Side-chain swaps in a minibinder against a bacterial SDR

The target is a bacterial short-chain dehydrogenase/reductase (SDR), possibly just one domain of it. Its site consists of strands flanked by helices and loops, with many nonpolar side chains.

Target sequence: MELAQTGITVNAVAPGPVETEMFRRNTPAGSEAEARFLAMIPMRRFGKPDEIAAAVEFLLSEEAAFITGQTLFVDGGGSIGTISN

Starting binder, 84 residues: PPYGFLIVVARHPDSPDKDGWLLFERKPDGTLVTLAEGRGKELKSEKEKEDLKRQIKRLLVENMGVKSPDDVDFKKLGLEEFFQ

The predicted pose of the binder on its target:
Amino acid sequence: MELAQTGITVNAVAPGPVETEMFRRNTPAGSEAEARFLAMIPMRRFGKPDEIAAAVEFLLSEEAAFITGQTLFVDGGGSIGTISN
Amino acid sequence: PPYGFLIVVARHPDSPDKDGWLLFERKPDGTLVTLAEGRGKELKSEKEKEDLKRQIKRLLVENMGVKSPDDVDFKKLGLEEFFQ
Repeated sequence: MELAQTGITVNAVAPGPVETEMFRRNTPAGSEAEARFLAMIPMRRFGKPDEIAAAVEFLLSEEAAFITGQTLFVDGGGSIGTISN
Repeated sequence: PPYGFLIVVARHPDSPDKDGWLLFERKPDGTLVTLAEGRGKELKSEKEKEDLKRQIKRLLVENMGVKSPDDVDFKKLGLEEFFQ
């Protein structure tokens, strides 16, 4: 990682389903689609846009200076079974 | 997952105005698109540009169902200017 010698960090945020107007248009409350999404999320809820934004802000902060090359899953635990897939 | 969204985040400790992010979507049909980008388009050296490209490709292979780094075409993704 040549960027590491400069102090530059590069990471990713991988969001799970996030409650937006567009998401709810396609996944109405109480629908079978909602139930299928929720079954895959250990926390049994969708994320909020502000929760994704907070993860991005953290990775841009000085406190994250030793974090690079990583993917942060912000998904309510949904990635637990995705490693082998 | 092989489809969905990924936000790539780059921090520049000496030049915070060069911090940048890219939002990618991998659609169910397998298409990879760039939905948005912000800040951080100016890098000081070709080495930094190539290293950033390499890291973005690796993250896409790891997270977005891209089979090989060679399958990532930044020109096709509309990102030539992001690396200037």

The binder's first strand pairs backbone to backbone with target T9, N11 and V13, and its first helix lies over target V10 and A12. Below, target residues are always labelled as such, and all others belong to the binder. All structures and binding effects here are computed predictions, not experimental results. Each design is made from the current lead, initially the starting binder, and compared with it.

1. Q: V8, in the first strand, grazes target V10, N11 and A12, while R39, in the third, has no lasting target contact. What do V8->A and R39->H do? A: The pair is predicted to weaken binding. A8 no longer reaches target V10, and the binder shifts, separating F5 from target P15 and L6 from target A12. Alanine may be too small to keep the strand seated, although R39->H could contribute.

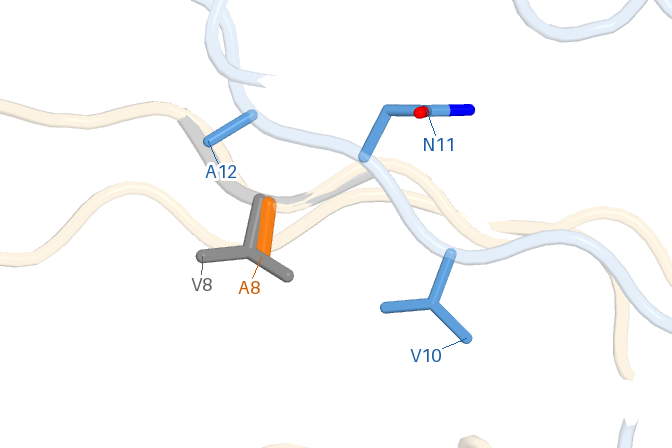
V8->A beside target V10, N11 and A12, with the old side chain gray, the new one orange and target residues blue. Dashes in these pictures mark polar contacts in a single prediction; only those that persist from model to model count as bonds in the text.

2. Q: L52, in the first helix, rests against target V10. How does L52->M fare? A: It is predicted to be neutral, so the current lead stays. M52 keeps that contact and also reaches target L3. Flexible, nonpolar methionine seems to do the same job as leucine.

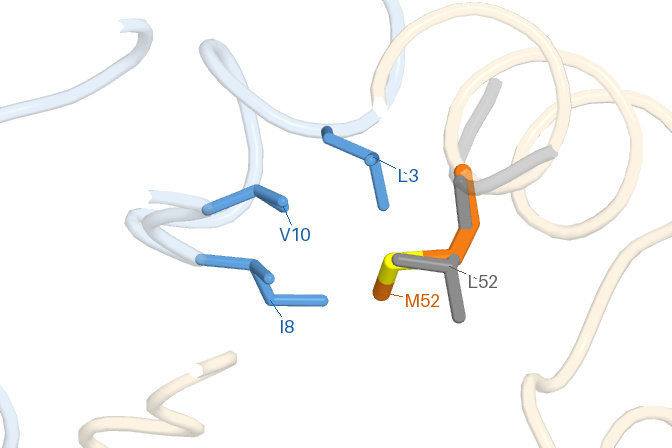
L52->M with target L3, I8 and V10.

3. Q: Strand residue L6 meets target A12 and A14, and helix residue Q55 meets target V10. What follows from L6->F with Q55->M? A: The design is inferior by the score. M55 adds target G69, but F6 loses target A14 and binder L59 loses target A12. A ring may fit poorly over these small alanines, though neither swap is tested alone.

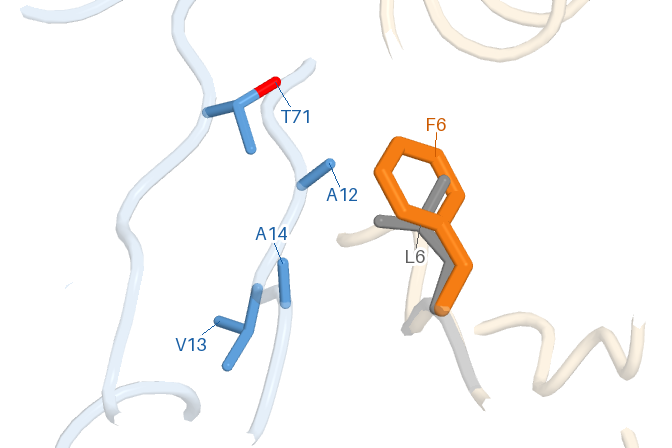
L6->F with target A12, V13, A14 and T71.

4. Q: R11 pairs its strand backbone with target T9, hydrogen-bonds to the backbone of target L60 and S61, and lies against both and target E62. What does R11->K do? A: It is predicted to be strongly deleterious, and the binder can no longer be placed reliably. Lysine keeps the positive charge, so arginine's reach and its flat group of hydrogen-bond donors probably matter.

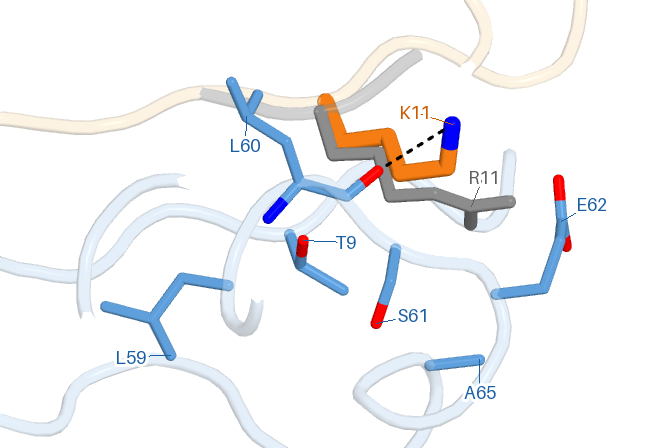
R11->K with target T9, L60, S61 and E62.

5. Q: L6 touches target A12 and A14, while neighbouring I7 pairs with target V13 and leans on target V56. How do L6->I and I7->T compare? A: Predicted binding weakens. T7 keeps the backbone bond but loses target V56, and I6 retains only target A14. Both a smaller, polar threonine and isoleucine's different branching plausibly loosen the nonpolar fit.

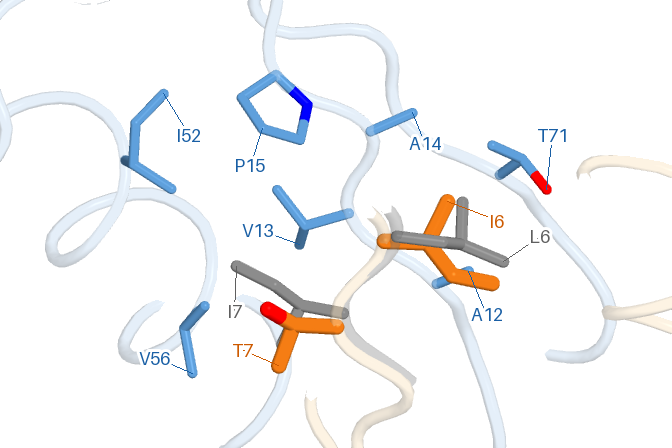
L6->I and I7->T with target A12, V13, A14 and V56.

6. Q: V8 brushes target V10, N11 and A12, and loop residue H12 sits against target I8. What comes of V8->I with H12->F? A: This design is superior by the score and becomes the current lead. Both positions keep their partners, while binder V9 gains target L59 and binder L59 gains target V10. Added nonpolar bulk may tighten the interface, but the credit cannot be divided.

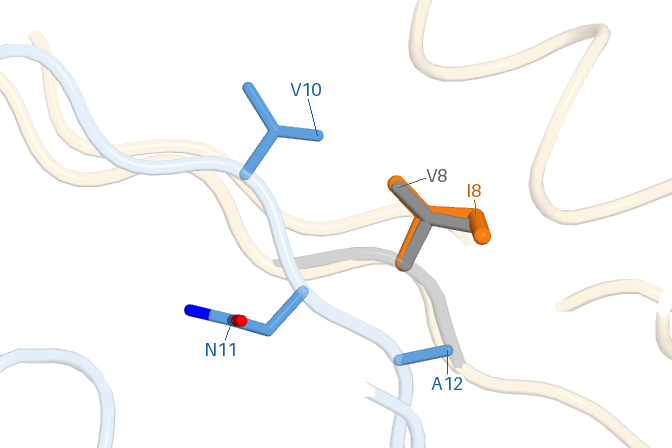
V8->I with target V10, N11 and A12.

7. Q: On the helix, R58 hydrogen-bonds to the backbone of target G69, and L59 covers target V10, N11 and A12. What about R58->H with L59->S? A: Together they are predicted to be deleterious. Neither new residue holds a target contact, the binder moves, and R11 loses its bond to target S61. Serine likely leaves the nonpolar patch uncovered, and histidine lacks arginine's reach.

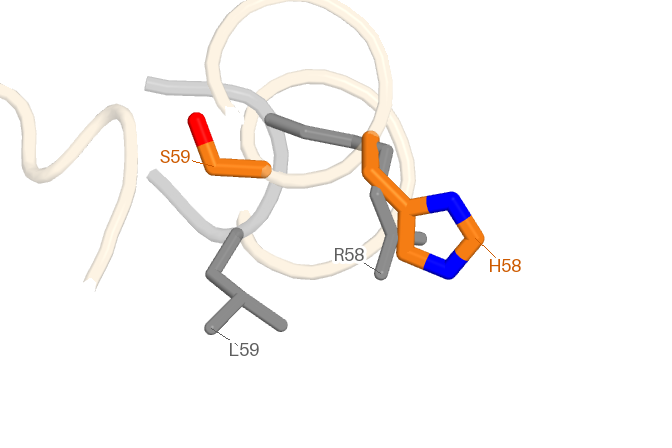
L59->S and R58->H, with the old binder overlaid on the new pose and no target residue near enough to draw.

8. Q: P1, at the chain's start, makes no stable target contact, while L52 now touches target L3 and V10. How do P1->F and L52->F perform? A: They are predicted to weaken binding. F52 has the same partners and F1 finds none, so the contacts do not explain the result.

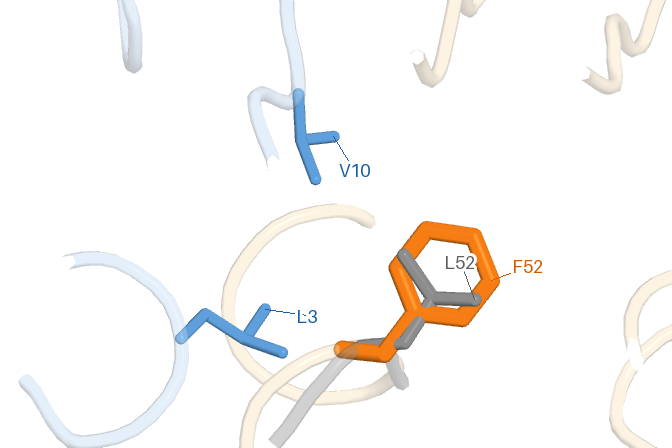
L52->F with target L3 and V10.

9. Q: R11 engages target T9 and L60 through E62, and binder L59 spans target V10 through A12. What happens with R11->L and L59->E? A: The design is far inferior by the score, and no dependable binding arrangement emerges. Leucine's side chain cannot hydrogen-bond, and glutamate would bring charge to a largely nonpolar patch. Design 4 suggests that losing arginine could be enough.

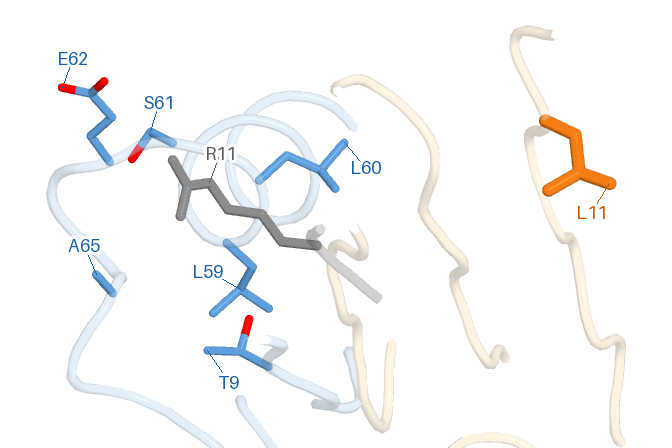
R11->L laid onto the earlier design's pose, with target T9, L60, S61 and E62.

10. Q: L6 contacts target A12 and A14, and loop residue D19 contacts target L60. What is the effect of L6->I with D19->N? A: The predicted effect is deleterious. I6 only skims target A12 and V13, N19 hardly reaches target L60, and the binder shifts. As in design 5, branching close to the backbone may suit position 6 poorly, though a second swap again clouds the cause.

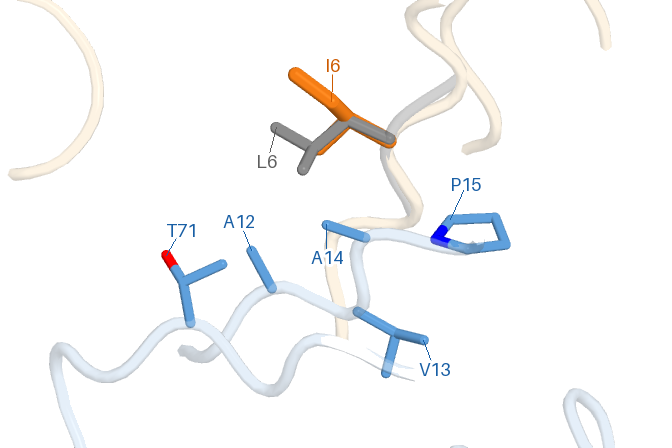
L6->I with target A12, V13, A14 and P15.

11. Q: D17 lies in a loop without a persistent target contact. Does D17->G change anything? A: The swap is predicted to be neutral and is not kept. G17 makes no such contact either, suggesting that this side chain contributes little.

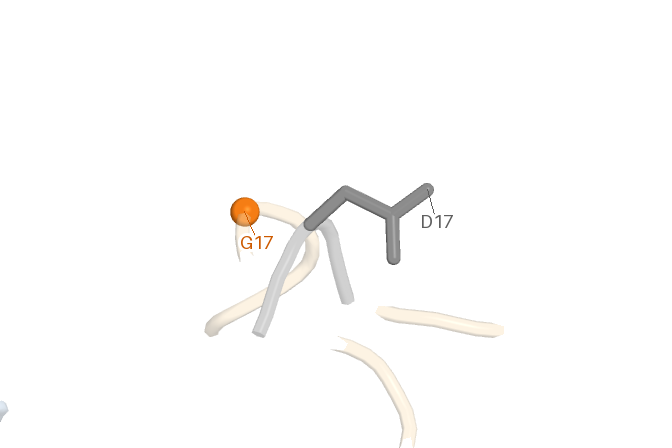
D17->G, with no target residue close enough to show.

12. Q: L43 is another loop residue with no regular target partner. What does L43->P bring? A: It is predicted to strengthen binding and joins the current lead. P43 has no partner either, but R58 settles against target G69, and D51 is no longer close to the like-charged target E2. Proline restricts the backbone, so it may help indirectly by shaping the loop.

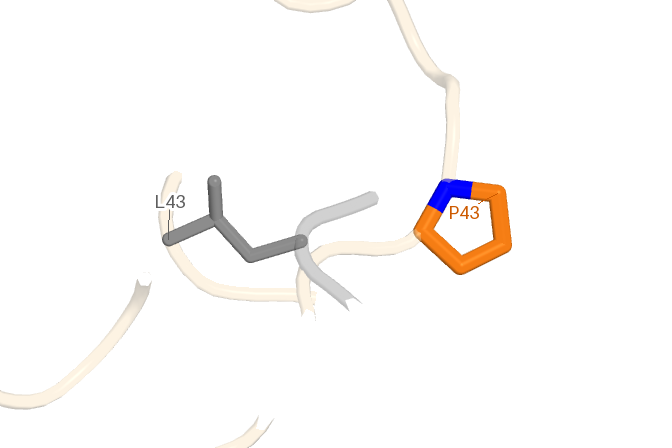
L43->P, with no target residue within drawing range.

13. Q: Neither Y3, in a loop, nor E37, in the third strand, steadily touches the target. How do Y3->P and E37->Q fare? A: The pair is predicted to be beneficial, and both swaps are carried forward. Neither new residue engages the target, and R58 loses its contacts with target G69. The contacts leave this gain unexplained.

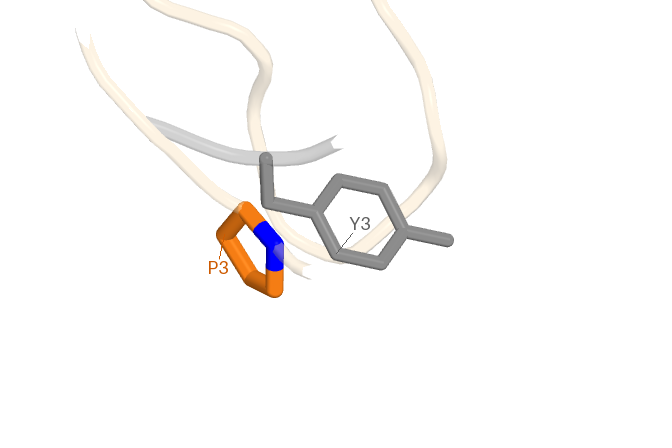
Y3->P, with no target residue near enough to appear.

14. Q: On the helix, E48 lies against target I8 and Q55 against target V10. What results from E48->W with Q55->V? A: Predicted binding weakens greatly. Both partners remain and V55 adds target L3, but R11 loses its bond to target S61. That alone hardly explains so large a drop. Tryptophan's bulk or valine's low preference for helices may be responsible.

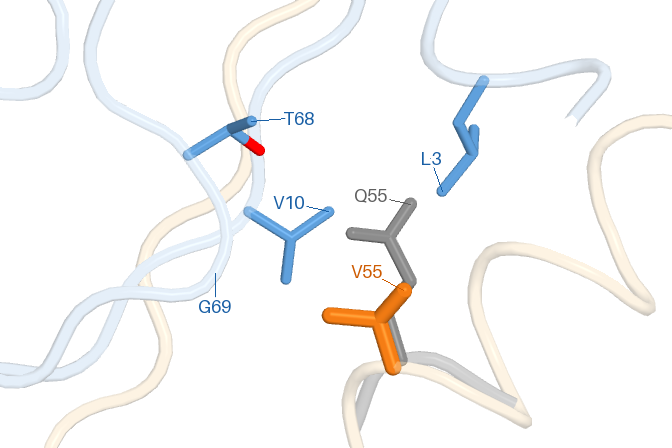
Q55->V with target L3, V10, T68 and G69.

15. Q: Strand residue A10 lightly touches target T9, V10 and L60, and loop residue P13 meets target G7 and I8. What do A10->V and P13->T achieve? A: The design is about level by the score and is set aside. Binder V10 rests on target V10, while T13 hydrogen-bonds to target G7 but gives up target I8. Gains and losses may cancel.

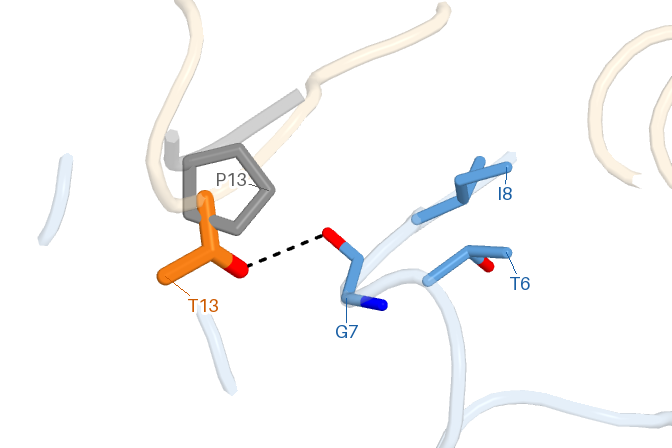
P13->T with target T6, G7 and I8.

16. Q: V9 pairs its strand backbone with target N11 and nestles against target V56, L59 and L60. How does V9->T compare? A: The prediction is neutral, and valine stays. Binder T9 keeps all those contacts, although D19 loses target L60. Threonine resembles valine in shape, which may matter more here than polarity.

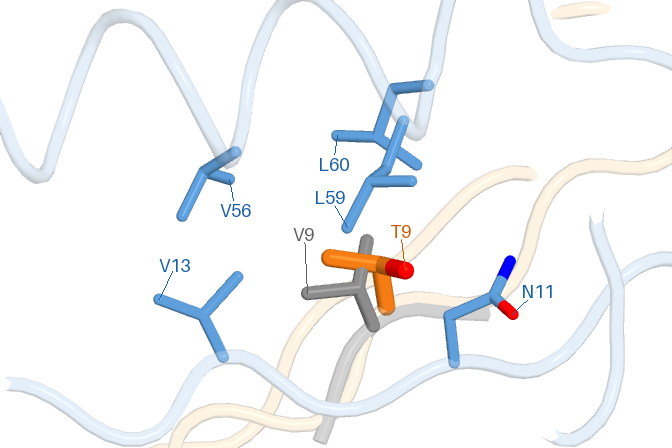
V9->T with target N11, V56, L59 and L60.

17. Q: Binder I8 grazes target V10, N11 and A12, and L52 now only brushes target V10. What follows from I8->Y with L52->W? A: The swaps are predicted to be severely deleterious. Y8 meets target A12, but the binder repositions, bringing W52 onto target V56, E57 and L60. New salt bridges form, while F5, E48 and Q55 lose their usual partners. The large rings probably cannot fit the earlier arrangement.

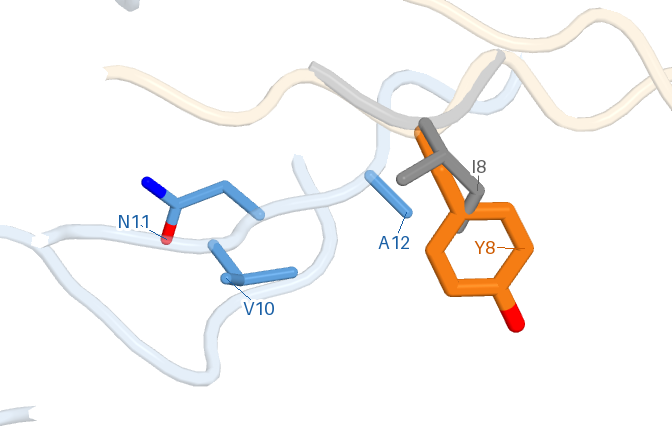
I8->Y with target V10, N11 and A12.

18. Q: On the helix, D51 makes slight contact with target L3, as I56 does with target V10. What about D51->R with I56->V? A: Predicted binding is essentially unchanged, so neither swap is kept. R51 lies against target L3, binder V56 has no lasting contact, and R11 loses its bond to target S61. These positions seem peripheral, though opposing effects could be hidden.

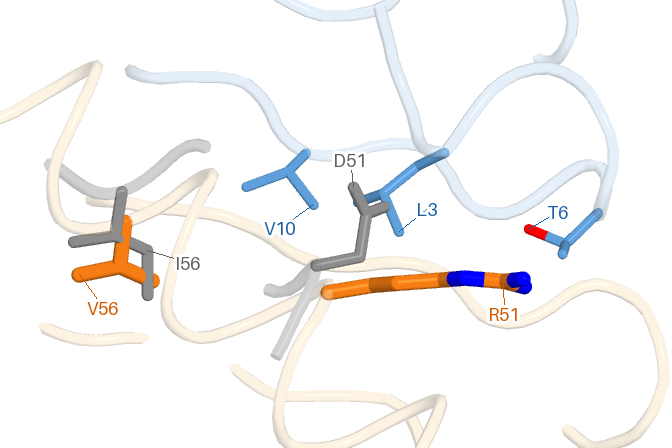
D51->R and I56->V with target L3, T6 and V10.

Design 13 is the best overall, carrying Y3->P, V8->I, H12->F, E37->Q and L43->P. It is far superior to the start by the score, and its interface is predicted with confidence.

Final binder: PPPGFLIIVARFPDSPDKDGWLLFERKPDGTLVTLAQGRGKEPKSEKEKEDLKRQIKRLLVENMGVKSPDDVDFKKLGLEEFFQ

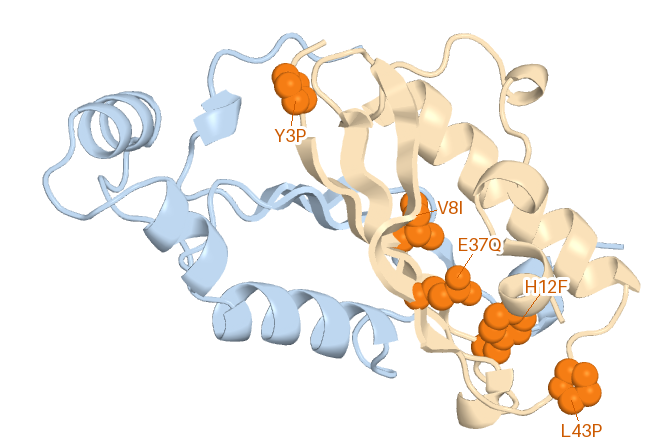
The final complex, with the target pale blue, the binder pale orange and side chains changed from the start as orange spheres.

For this target, the predictions favor a binder strand whose positions 7, 9 and 11 pair with target V13, N11 and T9. Arginine at 11 is the clearest preference, since even lysine cannot stand in for it. They also favor leucine at 6, nonpolar isoleucine at 7 and a valine-like shape at 9, with isoleucine at 8 and phenylalanine at 12 as a pair. On the helix, they support leucine at 59 over the target strand, leucine or methionine at 52, and keeping E48 and Q55. F5 and N63 contact target P15 and T71 but are untested. Away from the interface, proline at 43 is favored, as is P3 together with Q37.

The predictions disfavor aromatic rings at 6, 8 and 52, isoleucine at 6, alanine at 8, and small polar or acidic residues at 59, although these warnings all come from paired swaps. Overall, they favor preserving the strand's fit over simply adding contacts.